Target, a bacterial DUF6894 domain-containing protein: MPIFFIHSRRGGEIVRDVEGQELPGLEAAQAAATATVRELLADEIKHAKGPTLEAMIIADENGKELMTVRAKDILPEPLK

Starting antibody Fv: VH: EVQLVESGGGLVKPGGSLKLSCAASGFTFGKYGMSWVRQTPEKRLEWVAMIRRDGGTTYYPDSVKGRFTISRDNAKNTLYLQMSSLRSEDTAMYYCARVHSYRGFDYWGQGTLVTVSA VL: DIQMTQSPASQSASLGESVTITCLASQTIDLSLAWYQQKPGKSPQLLIYAASMLRDGVPSRFSGSGSGTKFSFKISSLQAEDFVSYYCQQYWSPFTTFGGGTKLEIK

Here is the predicted structure of the unmutated complex.
Amino acid sequence: MPIFFIHSRRGGEIVRDVEGQELPGLEAAQAAATATVRELLADEIKHAKGPTLEAMIIADENGKELMTVRAKDILPEPLK
Amino acid sequence: EVQLVESGGGLVKPGGSLKLSCAASGFTFGKYGMSWVRQTPEKRLEWVAMIRRDGGTTYYPDSVKGRFTISRDNAKNTLYLQMSSLRSEDTAMYYCARVHSYRGFDYWGQGTLVTVSA
Amino acid sequence: DIQMTQSPASQSASLGESVTITCLASQTIDLSLAWYQQKPGKSPQLLIYAASMLRDGVPSRFSGSGSGTKFSFKISSLQAEDFVSYYCQQYWSPFTTFGGGTKLEIK
């Protein structure tokens, strides 16, 4: 299975995913990124400090960016 | 509750070998990378090994490369560090730590002491 | 190798005061920086990740800021339990490195 790296972006800056995940394809990587957005946003709502999560960036093992999952597209309308 | 419990430390002579273990509980072990970090008598924290969640990729600093081997048994929820050709500068408290891709090392064990002395 | 230069190595302060600890990275690490607290006889404990995000359960008097190469950690209104050691860590690379540490002592 291919390896995907799902980085996070906040305030235009990156927190790198150095671990990566073996996933069957880009659709699975998008689902993993969506789940990660929900997890990170839940914690961040409680603390409300620093730049908020903007997006997850899905890359391959060579660092090529394949897709961007925006956090605002995952949030329910009342929380945007 | 996440718990990491190291064992296997002790006194060993220079040139000797020692194998450390870290028993993990309270989380799905195979979903996380793991790391060993040592703390010297001078209180410096030095990373010594990292292993991906599937056990397929390992990383070492030059100071231990070729002497230390990190491994894991996901069926037993156990992380290992095989140390060989030990030197006095390897004397430290050795911690295992859980690697979180976005939060750094979010859980640490209590440590196990390794003393390398003639 | 990414070198982390942490300062000061030690700091004295009184209860209720504020202190700031600095870490400098030898190259950009964007936001991949964590801060740890270590009490005597205990392992390090994660306080702050992604430079500024408090871990759940960490008191709001702790804060972090910065990105790229310069990072700050601040404790406001110091409590007795805060007079312990603190470390920064870059986790931009799988070859992670720690700052040299800061021991905070009561004046």
């Amino acid at each position: 299975m291919p390896i995907f790296f799902i980085h996070s972006r906040r305030g235009g800056e990156i927190v790198r995913d150095v671990e990566g995940q073996e996933l069957p394809g880009l659709e699975a990587a998008q689902a993993a990124a969506t789940a990660t957005v929900r997890e990170l946003l839940a914690d961040e709502i409680k603390h409300a400090k620093g730049p908020t999560l903007e997006a997850m960036i899905i890359a391959d093992e060579n660092g090529k960016e394949l897709m961007t999952v925006r956090a605002k597209d995952i949030l329910p309308e009342p929380l945007k | 509750e996440v718990q990491l419990v190291e064992s296997g430390g002790g006194l060993v002579k220079p040139g000797g070998s020692l194998k450390l273990s870290c028993a993990a509980s309270g989380f799905t072990f195979g979903k996380y990378g793991m790391s060993w970090v040592r703390q010297t008598p001078e209180k410096r924290l030095e990373w010594v090994a990292m292993i991906r969640r599937d056990g397929g990729t390992t990383y070492y600093p030059d100071s231990v490369k070729g002497r230390f081997t990190i491994s894991r048994d996901n069926a037993k929820n156990t992380l290992y560090l095989q140390m060989s050709s030990l030197r006095s500068e390897d004397t430290a408290m050795y911690y295992c730590a859980r690697v979180h891709s976005y939060r750094g090392f979010d859980y640490w064990g209590q440590g196990t002491l390794v003393t390398v002395s003639a | 190798d990414i070198q982390m230069t942490q300062s000061p190595a030690s700091q004295s302060a009184s209860l209720g005061e504020s202190v700031t600890i600095t870490c400098l990275a030898s190259q950009t690490i964007d936001l991949s920086l964590a801060w740890y607290q270590q009490k005597p006889g205990k392992s390090p404990q994660l306080l702050i990740y992604a430079a500024s995000m408090l871990r759940d359960g960490v008191p709001s008097r702790f804060s972090g800021s910065g990105s790229g190469t310069k990072f700050s950690f601040k404790i406001s209104s110091l409590q007795a339990e805060d007079f312990v050691s603190y470390y920064c860590q870059q986790y931009w690379s799988p070859f992670t490195t720690f700052g040299g540490g800061t021991k905070l002592e009561i004046k």

The site combines a strand and loop spanning E13 to E22, a largely hydrophobic patch around I6, S8, T36, L40 and M56, and a helix bearing E39, D43 and E44. Antibody residues are marked heavy or light, and unmarked residues belong to the target. Numbering is sequential along each chain. Each trial modifies the best design so far, the incumbent. All structures and outcomes are computed predictions, and real binding may differ.

## Trial 1

Light Y49R replaces a framework tyrosine that hydrogen-bonds to D43. The variant seems, by prediction, to bind less strongly than the incumbent and is discarded. The model cannot place it reliably, so the cause is unresolved.

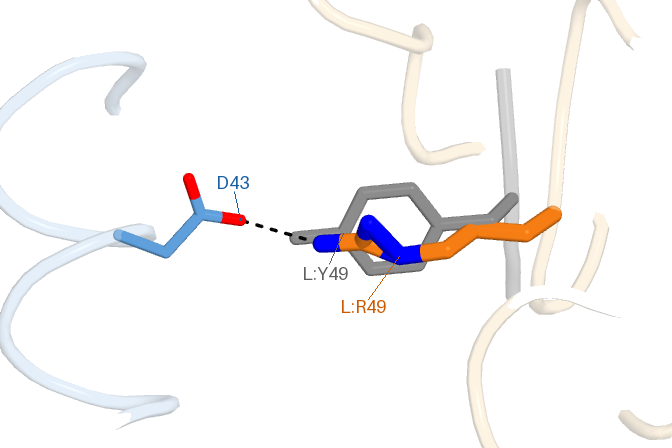
Light Y49R near D43, with the old side chain gray, the new one orange and target residues blue. The close-ups each come from a single predicted structure, whose polar contacts are dashed; the text counts only contacts that most of the models share.

## Trial 2

In light A50E+Y91G+S93G, the alanine grazes R10 and V15, the tyrosine rests on V15 and the serine brushes V18. Predicted binding versus the incumbent: far weaker. No dependable pose emerges. Burying a charge or stripping the ring from V15 could be responsible, and the set is dropped.

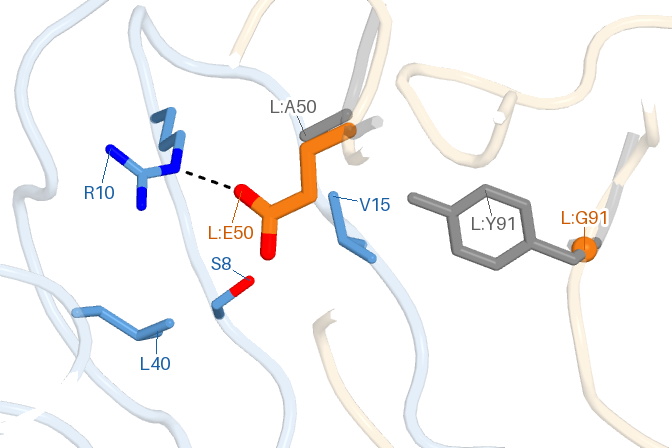
Light A50E+Y91G with S8, R10, V15 and L40.

## Trial 3

Light D30Q+M53Q+F95H alters three loops. The aspartate bonds to the I14 backbone but lies against the similarly charged E13. The methionine packs against R10 and E44, and the phenylalanine has no persistent contact.

There is reason to expect much stronger binding, and this variant becomes the incumbent. Light Q30 keeps the I14 bond without the charge conflict. Light Q53 stays on R10 and adds hydrogen bonds to the K49 and P51 backbone, which methionine's side chain cannot donate. Light H95 remains out of contact. Both glutamines plausibly help, although neither is isolated.

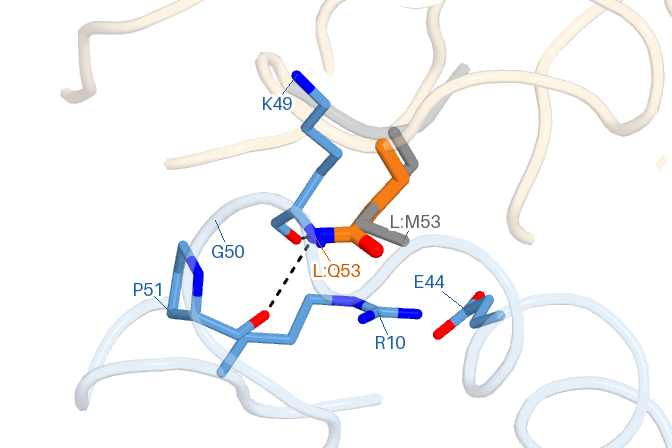
Light M53Q with R10, E44, K49, G50 and P51.

## Trial 4

Heavy Y32H+R53Q accompanies light S93Y. The arginine forms a salt bridge and backbone hydrogen bond with E19 and packs on Q21; the tyrosine and serine only skim E19 and V18, respectively. Modelled engagement wanes sharply, and the incumbent stays. All three new residues make only glancing contacts. Losing the E19 interactions is the likeliest of several possible causes.

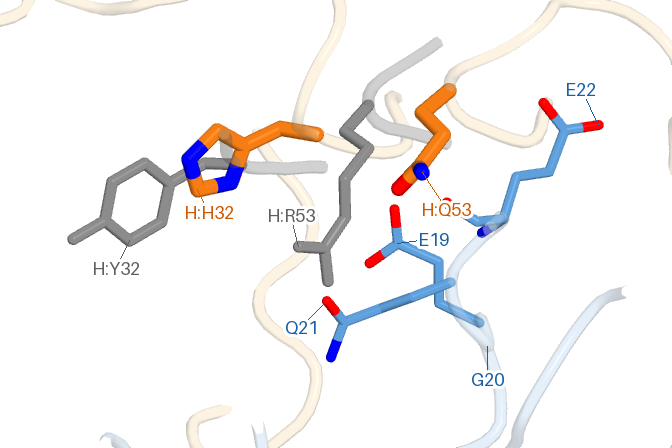
Heavy R53Q+Y32H beside E19, G20, Q21 and E22.

## Trial 5

Heavy Y59R replaces a CDR-H2 tyrosine in marginal contact with V18. The swap is predicted to leave the antibody better able to bind and is carried forward. The arginine makes no lasting contact, while heavy R52 gains a salt bridge to E22 and some contacts with D17 and E19 disappear. Added positive charge may suit this acidic loop, but the contacts offer no clear explanation.

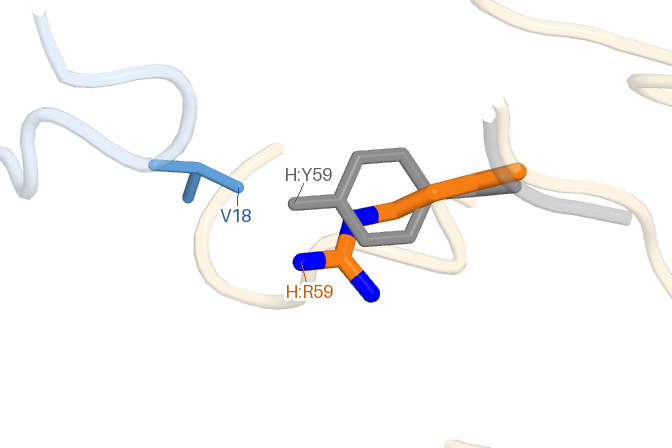
Heavy Y59R near V18.

## Trial 6

In heavy G30S+D54S+F105L, only the aspartate faces the target, close to the negative E22. The set renders the antibody neither more nor less potent in predicted binding and is not kept. Heavy S54 hydrogen-bonds to E22, and the other two positions remain uninvolved. Light-chain framework contacts with K49 and E13 are lost, perhaps offsetting any gain.

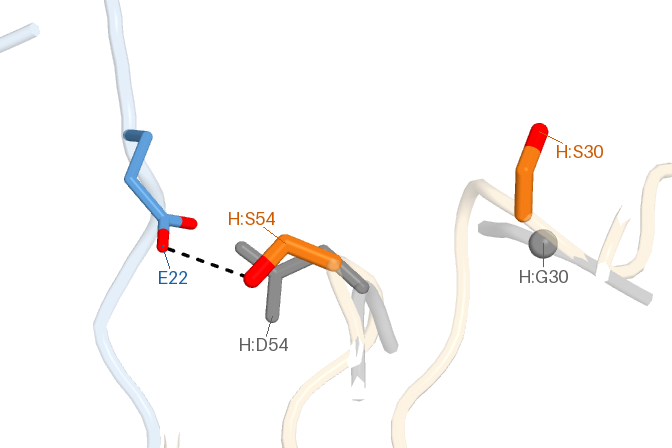
Heavy D54S+G30S with E22.

## Trial 7

Heavy Y102F is combined with the reversions light Q30D+Q53M. The tyrosine fills the hydrophobic patch and bonds to the I6 backbone, while the glutamines bond to the backbone at I14, K49 and P51.

The variant appears in the model to bind far less strongly and is discarded. Heavy F102, lacking the hydroxyl, retains only L40. The charge conflict with E13 returns, and light M53 lacks the K49 and P51 bonds. Any of these changes could contribute.

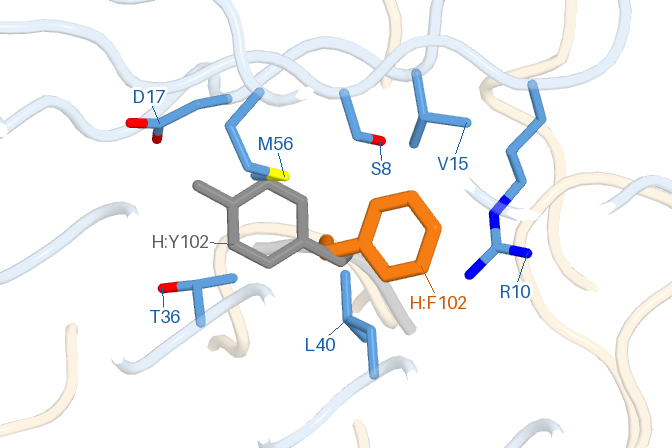
Heavy Y102F among S8, T36, L40 and M56.

## Trial 8

Light Y49R is applied to the present incumbent, where the tyrosine packs against and hydrogen-bonds to E44. Computed binding versus the incumbent: far weaker, so the tyrosine stays. Arginine forms a salt bridge with D43, but light A50 loses R10, and light Q53 loses E44 and P51. The ring probably supports its neighbours in a way that a flexible, charged side chain cannot.

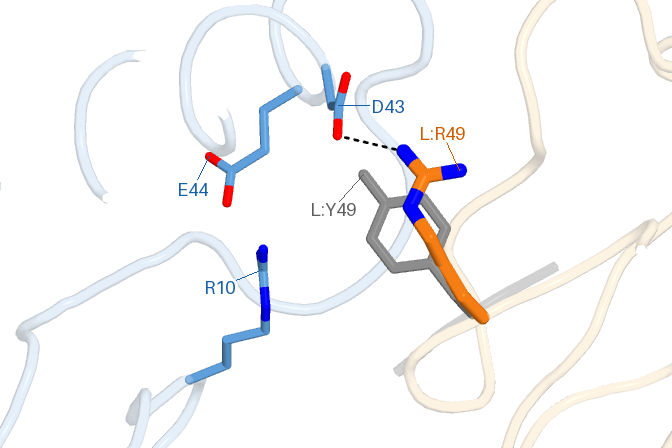
Light Y49R with R10, D43 and E44.

## Trial 9

Heavy R53K joins light Y91F+W92Y. The arginine holds E19 and Q21, the tyrosine covers V15, and the tryptophan spans I14 and R16. There is reason to expect weaker binding, and the set is dropped. Light F91 still covers V15, but light Y92 no longer reaches I14, and heavy K53 merely brushes Q21. Preserving charge or aromatic character apparently does not guarantee the same fit.

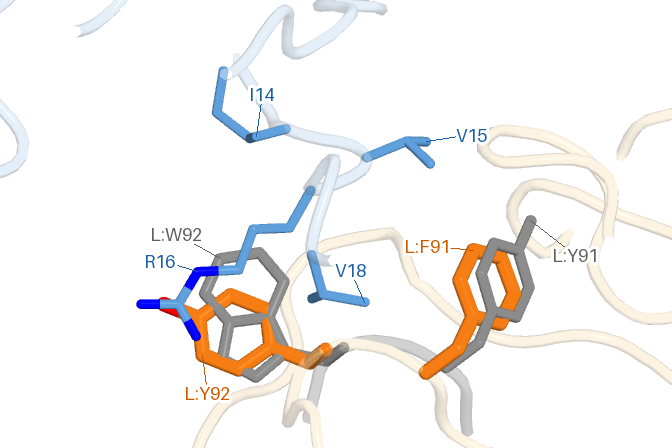
Light W92Y+Y91F against I14, V15, R16 and V18.

## Trial 10

Heavy R52N replaces an arginine that packs on E19 and pairs with E22. Predicted engagement persists essentially unchanged, and the incumbent stands. Asparagine keeps the packing but loses the salt bridge, which therefore seems dispensable and is unlikely to explain trial 5.

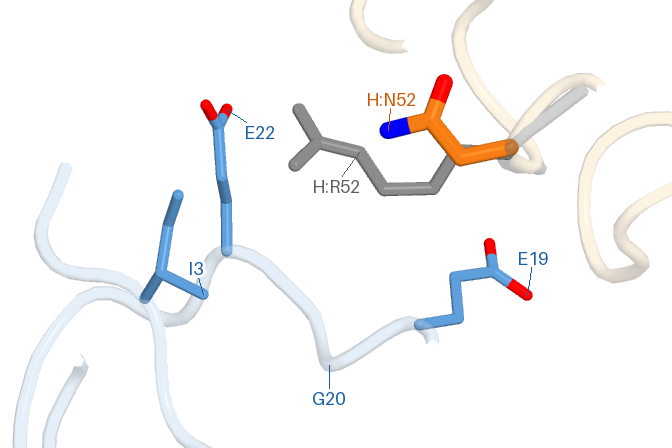
Heavy R52N with I3, E19, G20 and E22.

## Trial 11

Heavy D54S alone replaces the aspartate beside E22. The variant is expected to be just as able to bind and is not adopted. Serine again hydrogen-bonds to E22. Together with trial 6, this suggests that the original repulsion costs little, perhaps because water screens it.

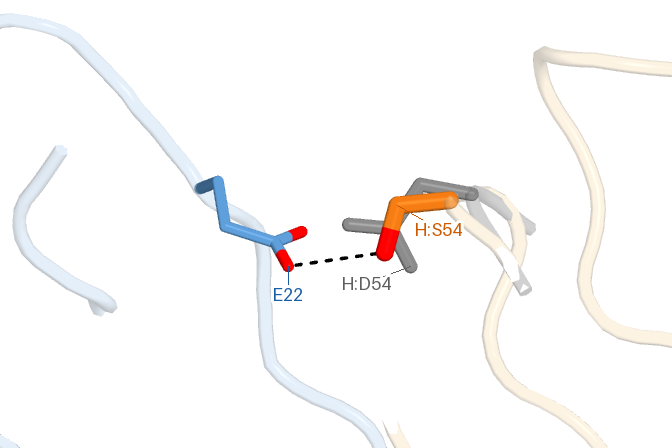
Heavy D54S beside E22.

## Trial 12

Heavy Y102H changes the CDR-H3 ring that bonds to the I6 backbone and packs on I6, S8, T36, L40 and M56. The swap renders the antibody more potent in predicted binding and enters the incumbent.

Histidine preserves the backbone bond and most of the packing, contacts H7 and adds a hydrogen bond to S8. Nearby, heavy S101 regains its bond to D17. With two ring nitrogens, histidine probably satisfies the polar groups in this patch better than tyrosine's single hydroxyl does.

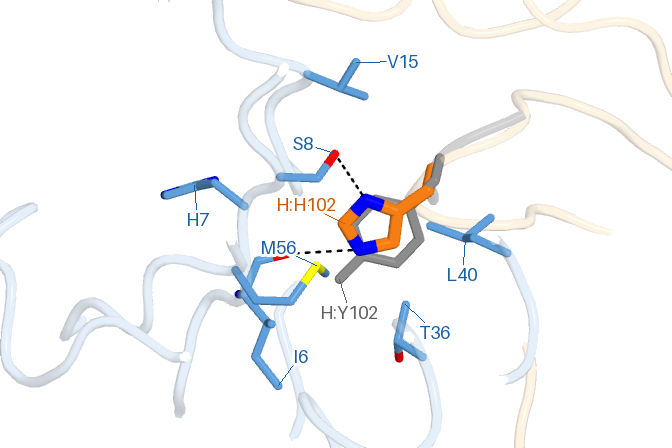
Heavy Y102H among I6, H7, S8, T36, L40 and M56.

## Trial 13

Heavy R53N+R103L is paired with light Q30H. The first arginine binds E19 and Q21, the second bridges E39 and D43 over L40, and the glutamine bonds to I14.

The model suggests far weaker binding, so the incumbent remains. Heavy N53 contacts Q21 and the E22 backbone, heavy L103 keeps only L40, and light H30 bonds to E13 instead of I14. The new hydrogen bonds seemingly cannot repay the lost interactions, which include three salt bridges.

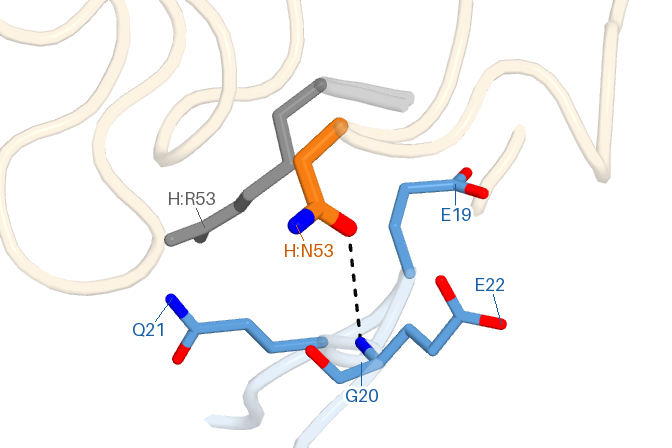
Heavy R53N with E19, G20, Q21 and E22.

## Trial 14

Heavy H100G accompanies light Q30K+L54T. The histidine bonds to E39, the glutamine bonds to I14, and the leucine lies against H47 and K49, its backbone bonded to H47. Predicted binding versus the incumbent: much weaker, and the set is discarded. Glycine loses contact, while lysine and threonine only graze their partners, with no salt bridge to E13. The damage may be spread across all three positions.

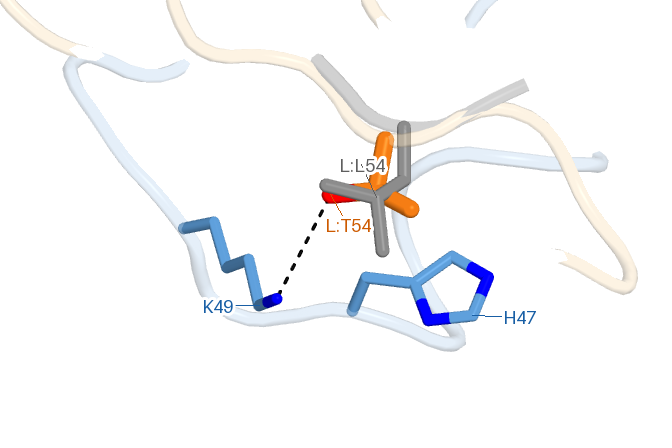
Light L54T beside H47 and K49.

## Trial 15

Heavy R52G+S101N joins light L54S. The arginine contacts E19 and E22, the serine bonds to D17, and the leucine holds H47 and K49. Weaker binding is expected, and the incumbent stays. Heavy N101 preserves the D17 bond, but heavy G52 scarcely reaches E19 and light S54 keeps only packing with H47. Reduced contact from the two shortened residues is a plausible cause.

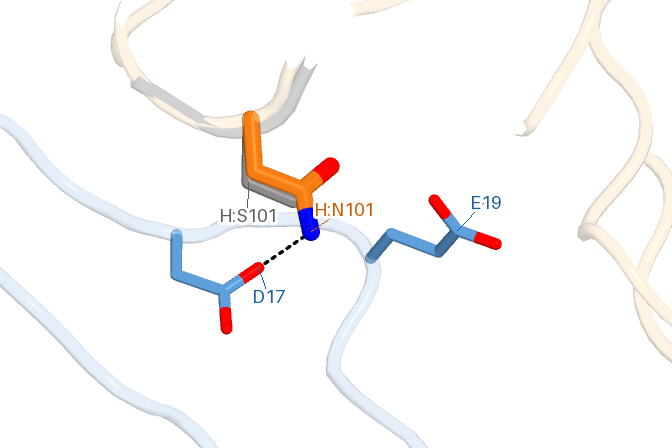
Heavy S101N with D17 and E19.

## Trial 16

Heavy H102Y is combined with light Q30Y+H95F. The heavy-chain histidine bonds to I6 and S8, the glutamine bonds to I14, and the light-chain histidine has no stable contact. Computed engagement falls steeply, and the variant is dropped. Heavy Y102 forfeits the S8 bond, light Y30 loses the I14 bond, and light F95 remains uninvolved. Undoing trial 12 probably explains part of the decline.

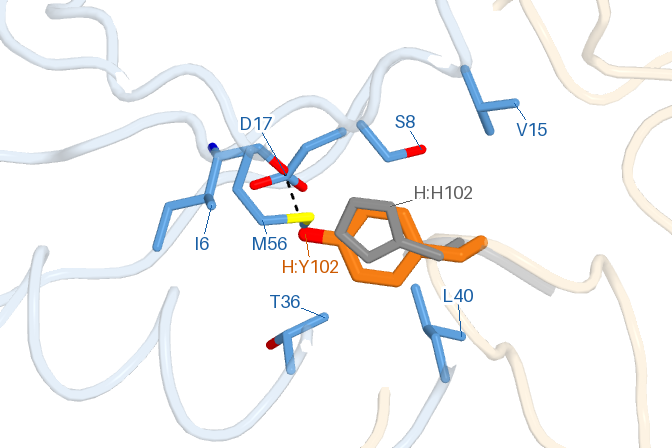
Heavy H102Y with I6, S8, T36, L40 and M56.

## Trial 17

Light A50F enlarges a residue packed against R10. The swap is predicted to leave the antibody far less able to bind and is not kept. The ring reaches V15 and L40 as well, but light L31 and light S32 lose their bonds to the I14 and R16 backbone. Its bulk probably pries CDR-L1 away from the target strand.

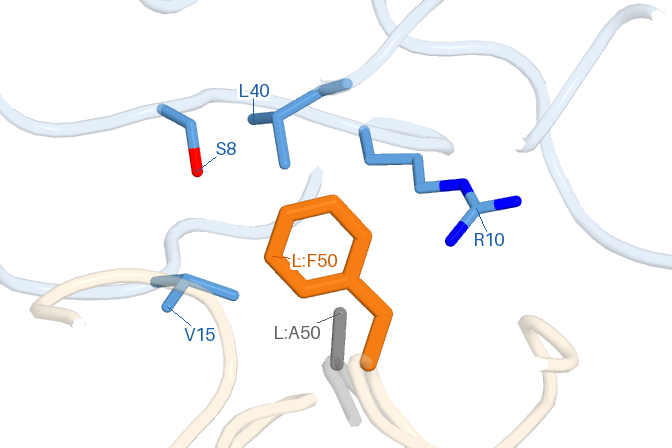
Light A50F among S8, R10, V15 and L40.

## Trial 18

Light S93N replaces a serine that brushes V18. It leaves predicted binding potency about the same, and the incumbent stands. Asparagine makes an equally faint contact, suggesting that this position contributes little.

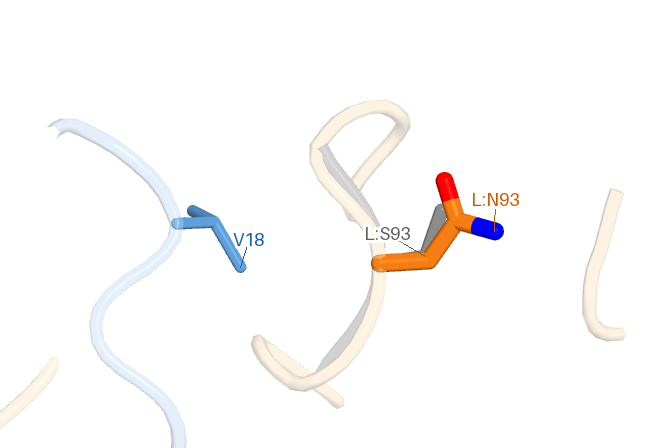
Light S93N near V18.

## Final design and target preferences

The best design carries heavy Y59R+Y102H and light D30Q+M53Q+F95H. It has a confidently modelled interface and is predicted to bind far more strongly than the start.

Final sequence: VH: EVQLVESGGGLVKPGGSLKLSCAASGFTFGKYGMSWVRQTPEKRLEWVAMIRRDGGTTRYPDSVKGRFTISRDNAKNTLYLQMSSLRSEDTAMYYCARVHSHRGFDYWGQGTLVTVSA VL: DIQMTQSPASQSASLGESVTITCLASQTIQLSLAWYQQKPGKSPQLLIYAASQLRDGVPSRFSGSGSGTKFSFKISSLQAEDFVSYYCQQYWSPHTTFGGGTKLEIK

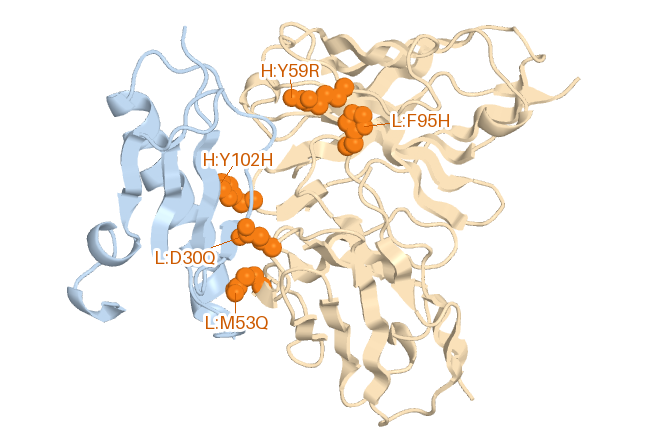
The final complex, with the target pale blue, the antibody pale orange and side chains that differ from the start as orange spheres.

In single swaps, the predictions favor a polar ring at heavy 102, with histidine bonding to both I6 and S8. They also favor tyrosine over arginine at light 49, a small residue at light 50 and, for unclear reasons, arginine at heavy 59.

Combined swaps give less certain guidance. They favor neutral glutamines at light 30 and light 53 for backbone hydrogen bonds, and arginines at heavy 53 and heavy 103 facing E19 and E39/D43. They also support keeping heavy H100 on E39, light L54 on H47 and K49, and aromatic rings at light 91 and light 92 along I14 to R16.

Charge pairing with E22 matters little in these models. The predictions argue against crowding the strand around V15, shortening well-packed side chains, and trading established packing or backbone bonds for a new salt bridge.